# Side-chain changes in a minibinder against a bacterial isomerase

The site on bacterial 5-dehydro-4-deoxy-D-glucuronate isomerase poses a mixed chemical problem. Its strands present a broad, largely nonpolar surface, bordered by charged side chains and exposed backbone. A binder has to cover that surface while compensating any polar groups it removes from water.

Target sequence: MSPADVAPVTLGDNLTSNRRTINKYFVPDVLETCQLSMGLTELAPGNLWNTMPCHTHERRMEVYLYFNMEEDSCVFHMMGQPQETRHIVMRNEQAVISPSWSIHSGVGTKAYTFIWGMVGENQVFDDMDHVAVQDLR

Starting binder, 65 residues: GFTEEERLEEFLEAMQQFAEVFEKAFKKKGSEEAIEEAYREVVRILKSVLKRLGIELLLNFYRFN

Co-folded model of the target and the binder:
């Protein structure tokens, strides 16, 4: 894949352990009721968190593909309802689907890279339901 | 196996198919049943694509095993 058509954006901070570079790829908008976005995110060395604070998305699904992970590392992919959280342990070259009703966030034992894709009905940019860290159970 | 670029290209193509599946469901009034069926179709397609790429799909089985 070539990110040549998209300037990477670095977000986050070492102090919050979520410093990462996001490469969002152009996807033609040919759909009337559905939005599609896709990208690749690289965590900076020493940084572990993606998608904090975590969110839920009405009527959207996300797919995550984790890679560039050492054999002895994993990512805890957070999911479930905000008040009843679960996780799946992800290893190199594994993928997971987060349905619309689920929170989605991840924390690695070491830095990692993942490809993400979102698809679903959403015409409002702020149609994410943010979940504060202190509200997770 | 596949290079990172090849994986990203295959995944992008799969995501475009997912968008078409969801577009049809939303045009059918976006009923809960239509959206759930679209989700199952997306999972089926994703399993096929990821199997070809040698990537294991781990599913949250609350509703979509």
């Amino acid at each position: 894949m070539s990110p040549a058509d998209v300037a990477p954006v670095t977000l986050g901070d070492n102090l919050t352990s979520n410093r990462r570079t996001i490469n969002k790829y152009f996807v033609p908008d040919v759909l009337e009721t559905c939005q599609l976005s896709m990208g690749l995110t690289e965590l900076a060395p020493g940084n572990l968190w993606n998608t904090m604070p975590c969110h839920t998305h009405e009527r959207r699904m996300e797919v995550y593909l984790y890679f560039n992970m050492e054999e002895d590392s994993c990512v805890f992919h957070m999911m479930g309802q905000p008040q009843e959280t679960r996780h799946i342990v992800m290893r190199n070259e594994q993928a997971v689907i987060s349905p619309s009703w689920s929170i989605h966030s991840g924390v690695g034992t070491k830095a990692y890279t993942f490809i993400w894709g979102m698809v679903g009905e959403n015409q409002v940019f702020d149609d994410m339901d943010h979940v504060a860290v202190q509200d997770l159970r | 196996g596949f290079t990172e670029e090849e994986r990203l290209e295959e995944f992008l193509e799969a995501m475009q198919q997912f968008a078409e599946v969801f577009e049809k469901a939303f045009k059918k009034k976006g009923s809960e049943e239509a959206i759930e069926e679209a989700y199952r179709e997306v999972v089926r397609i994703l399993k096929s694509v990821l199997k070809r790429l040698g990537i294991e799909l781990l599913l949250n089985f609350y509703r979509f095993n």

The binder lays its first helix across the target's strands, supports it with a second helix, and pairs a short strand with the target backbone at E93 and A95. All structures and binding effects here, however plausible, are computed rather than measured. Each mutant is made from and compared with the current lead, initially the starting binder. Changes come in pairs, so their individual roles are inferences.

## 1. F11→W and L58→W

This mutant underperforms the starting binder in silico. On the first helix, W11 trades target G117 for L65. On the strand, W58 keeps its backbone hydrogen bond but loses leucine's packing against target I88, M90 and Q94, suggesting that the indole fits poorly.

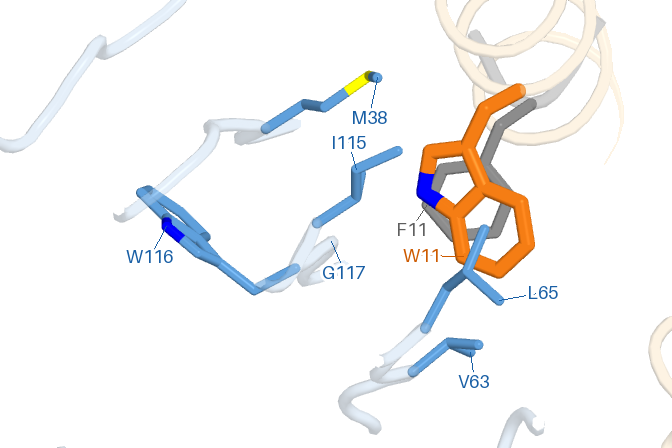
F11→W, with the old side chain gray, the new one orange, and target residues including M38, V63 and I115 blue. Here and below, any dashes link polar atoms that lie close in one sampled model; a bond that most other predictions lack is treated as absent in the text.

## 2. F22→W and L59→Y

The pair is expected to give a stronger binder and becomes the current lead. W22, on the first helix, retains target M61 and V119, adds R60 and S100, and hydrogen-bonds to the target backbone at R59 and V119. Its indole NH, which phenylalanine lacks, plausibly helps. Loop residue 59 stays peripheral.

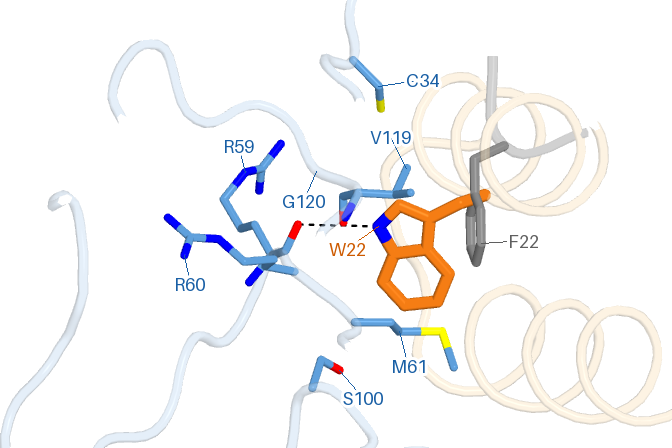
F22→W among target R59, M61, S100 and V119.

## 3. F26→D and Y39→W

A weaker binder is predicted. Late in the first helix, D26 gives up phenylalanine's contacts with target C34 and R59 and sits near target E121, where like charges may repel. W39, on the second helix, keeps tyrosine's partners.

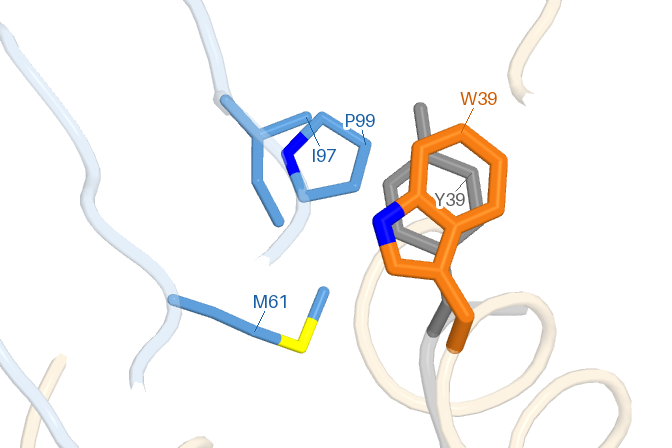
Y39→W beside target M61, I97 and P99.

## 4. V42→F and Y59→I

In silico, this mutant underperforms. On the second helix, F42 rests against target V63 and I97, where valine only grazed I97. I59 loses tyrosine's marginal touch on target I88. These contacts do not readily explain the decline.

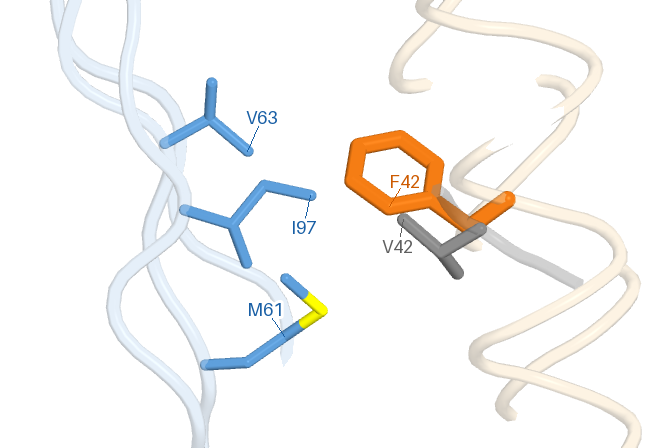
V42→F near target M61, V63 and I97.

## 5. W22→F and E23→R

This mutant is expected to be a far weaker binder. It cannot be placed reliably on the target, so its contacts are unknown. The changes remove both the indole and the carboxylate that hydrogen-bonds to the target's E32–C34 loop, possibly releasing neighboring anchors together.

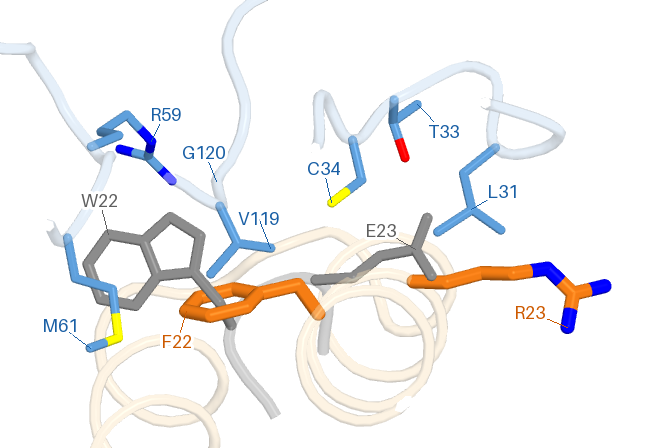
W22→F and E23→R with target T33, C34, M61 and V119.

## 6. W22→D and E23→W

The combination underperforms in silico. D22 holds none of tryptophan's contacts, while W23 lies against target C34 and V119 without glutamate's hydrogen bonds. The ring and the acid apparently cannot exchange places.

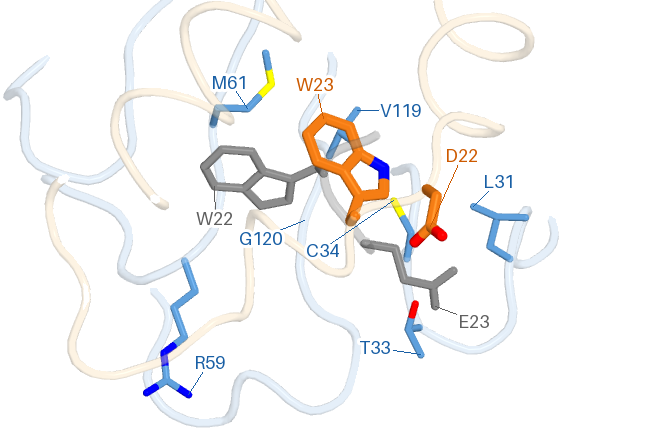
W22→D and E23→W with target L31, C34, M61 and V119.

## 7. R7→Y and N60→M

This mutant outperforms the current lead in silico, and both changes carry forward. On the first helix, Y7 replaces a salt bridge to target E93 with a hydrogen bond and meets target F67. Loop residue M60 settles against target M79, R86 and I88, which asparagine only skimmed. Added nonpolar contact at either position could be responsible.

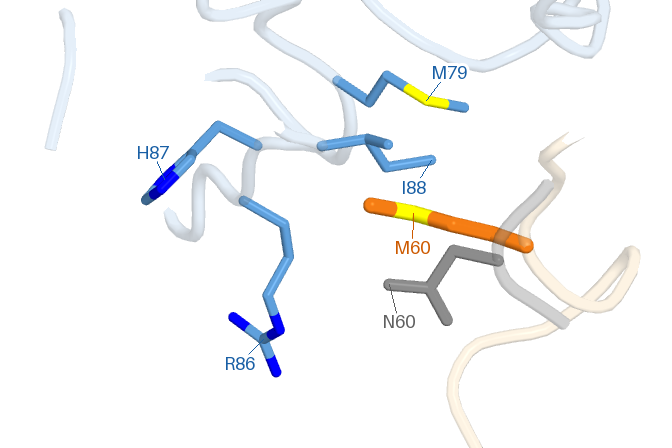
N60→M beside target M79, R86 and I88.

## 8. L12→A and E23→K

The prediction is a weaker binder. A12, on the first helix, no longer reaches target V27. K23 loses the hydrogen bonds to the target's E32–C34 backbone, consistent with lysine's inability to accept them. Binder K27 also loses its salt bridge to target E32.

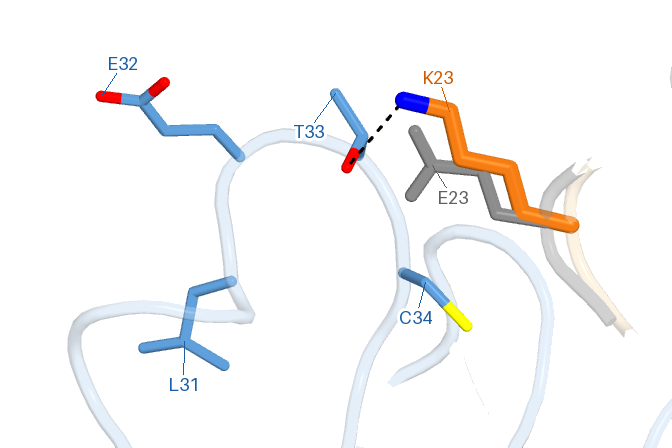
E23→K beside target L31, E32, T33 and C34.

## 9. F26→Y and Y59→H

These changes underperform in silico. Y26 keeps target E121 but exchanges R59 for C34, and H59 loses tyrosine's light contact with target I88 and I97. Such small shifts leave the cause unclear.

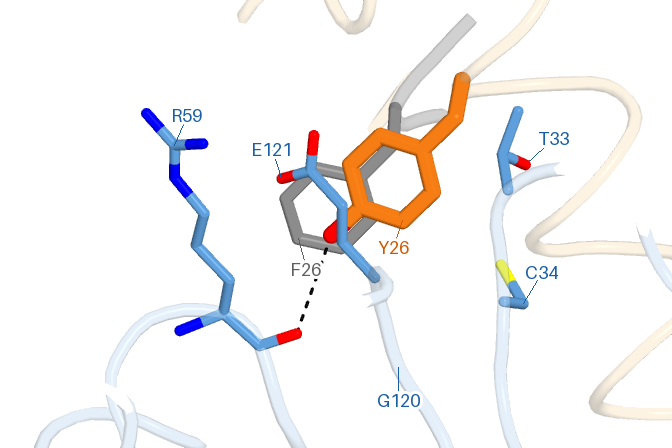
F26→Y among target C34, R59 and E121.

## 10. E4→R and F26→H

Expected to be a stronger binder, this mutant becomes the current lead. Near the start of the first helix, R4 keeps contact with target L40 and adds a salt bridge to target E42. H26 retains target E121 but loses R59. The new charge pair is a likely contributor, though it is not tested alone.

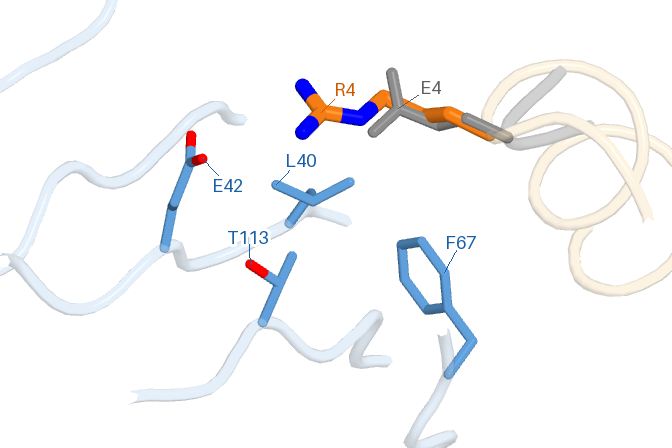
E4→R near target L40 and E42.

## 11. E23→R and F61→Y

The mutant underperforms in silico. R23 removes a like-charge pairing with target E32 but forfeits the hydrogen bonds to the target's E32 and T33 backbone, which seem to matter more. The binder's K27 salt bridge disappears too. Either ring at loop position 61 merely brushes target W101.

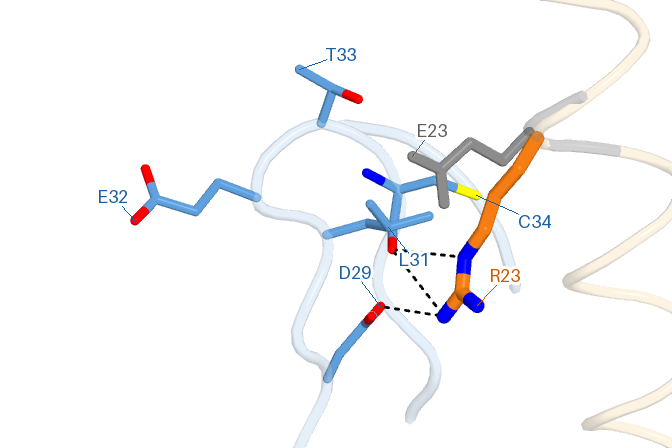
E23→R beside target L31, E32, T33 and C34.

## 12. G30→I and L58→V

A much weaker binder is expected. V58 keeps leucine's packing partners but loses the backbone hydrogen bond to target I97. Position 30 has no lasting target contact before or after, although isoleucine may strain the loop between the helices, where glycine allows unusual backbone angles.

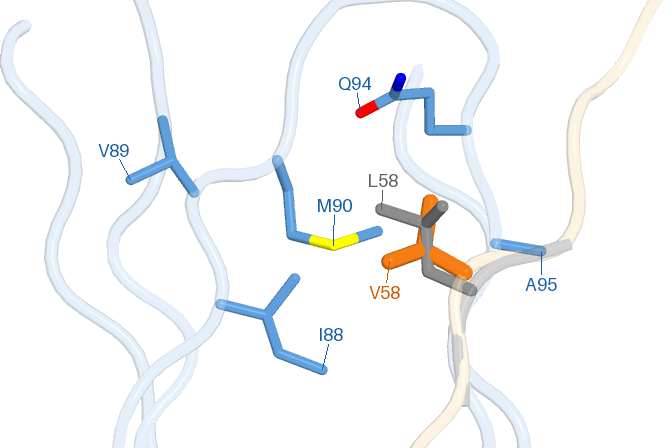
L58→V against target I88, M90, Q94 and A95.

## 13. L57→M and Y59→I

Together these underperform in silico. Strand residue 57 shifts from target A95 and V96 to I97, while residue 59 leaves I97. Binder L58 loses its backbone hydrogen bond to that same residue, suggesting looser strand pairing.

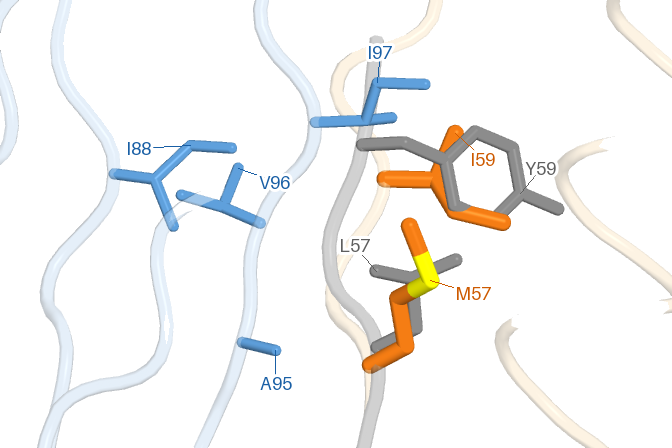
L57→M and Y59→I with target I88, A95, V96 and I97.

## 14. E23→R and G30→I

This mutant underperforms by a wide margin in silico. Of glutamate's partners, R23 keeps only target L31, and I30 stays off the target. The drop exceeds that of mutant 11, which shares R23, hinting at a separate cost of replacing glycine.

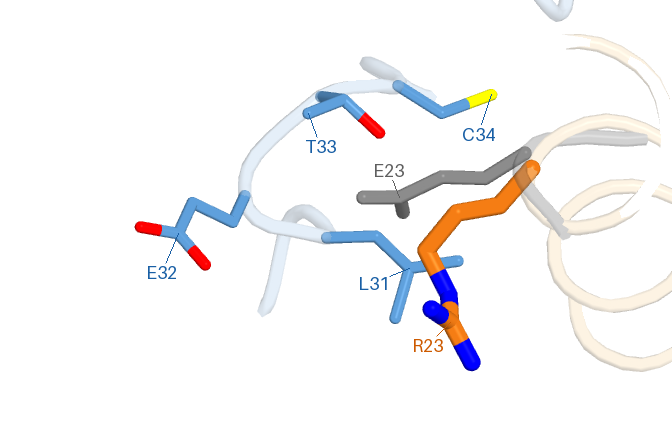
E23→R with the target loop from L31 to C34.

## 15. A19→Y and E23→R

Predicted binding is far weaker. Midway along the first helix, alanine touched only target V119. Y19 adds target C34, Q35 and L36, with hydrogen bonds to target D29 and the C34 backbone. R23 again loses the loop hydrogen bonds, and the new contacts evidently fail to compensate.

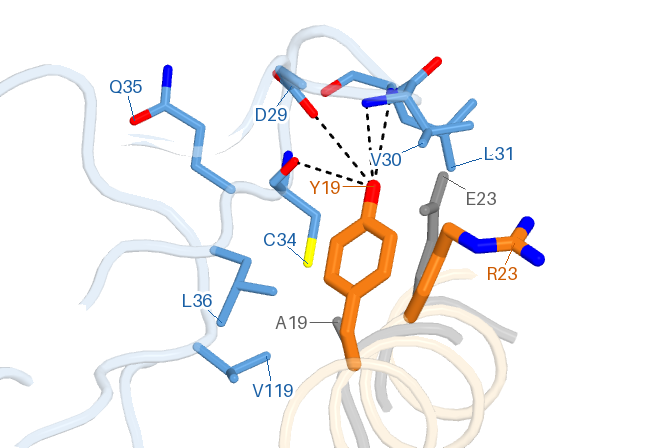
A19→Y and E23→R among target D29, L31, C34 and L36.

## 16. A19→Y and G30→I

The pair greatly underperforms in silico. Y19 reaches target L31 and C34, while binder E23 loses its hold on target E32, so the ring may crowd its neighbor. I30 still has no stable target contact, but could account for the decline through loop strain.

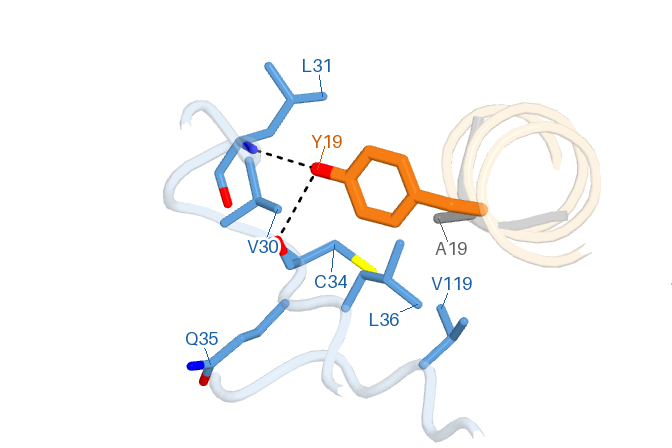
A19→Y near target L31, C34 and V119.

## 17. E20→D and I55→L

This mutant is expected to bind much more weakly. Either acid at helix position 20 only grazes target L31. Just before the strand, L55 keeps target L65 and E93 but loses Q94 and A95, and binder E56 loses its backbone hydrogen bond to target E93. Isoleucine's branching may help seat the strand.

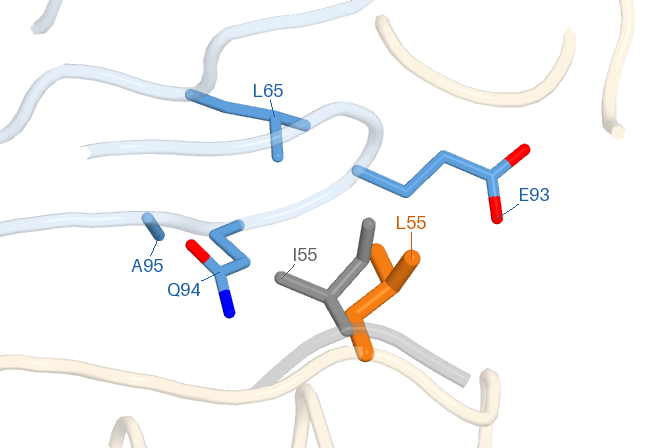
I55→L beside target L65, E93, Q94 and A95.

## What the target asks of a binder

The best design overall is mutant 10, which far outperforms the starting binder in silico and has a confidently predicted interface. It carries E4→R, R7→Y, F22→W, F26→H, L59→Y and N60→M.

Final sequence: GFTREEYLEEFLEAMQQFAEVWEKAHKKKGSEEAIEEAYREVVRILKSVLKRLGIELLYMFYRFN

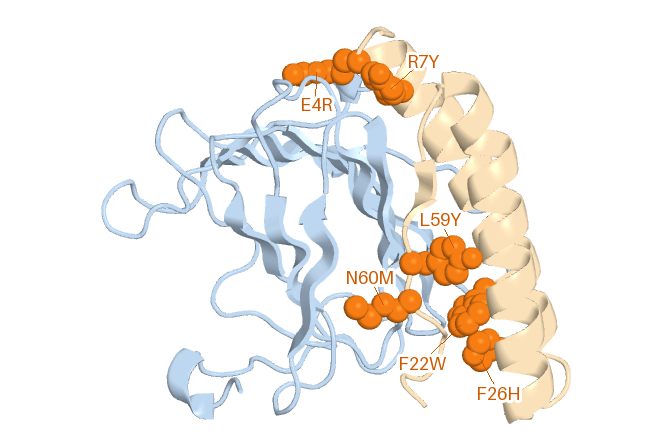
The final complex, with the target pale blue, the binder pale orange and side chains that differ from the start as orange spheres.

The predictions favor a nonpolar helix face, built from binder L8, F11, L12, M15 and F18, over the target's strands. Around it they favor side chains with specific polar partners: arginine at 4 for target E42, tyrosine at 7 for target E93, and glutamate at 23 for the target's loop backbone. Tryptophan at 22 covers target M61 and V119, although its early hydrogen bonds are absent from the final model. Along the target's strand edge, the preferred arrangement has binder I55, L57, L58 and M60 supplying nonpolar packing, with E56 and L58 pairing backbone to backbone.

Although no change is tested alone, the predictions disfavor a basic or aromatic residue at 23, aspartate at 22 or 26, tyrosine at 19, isoleucine in place of G30, and reshaping the aliphatic side chains at 55, 57 and 58. They generally favor added packing only where the existing hydrogen bonds to the target backbone are largely preserved.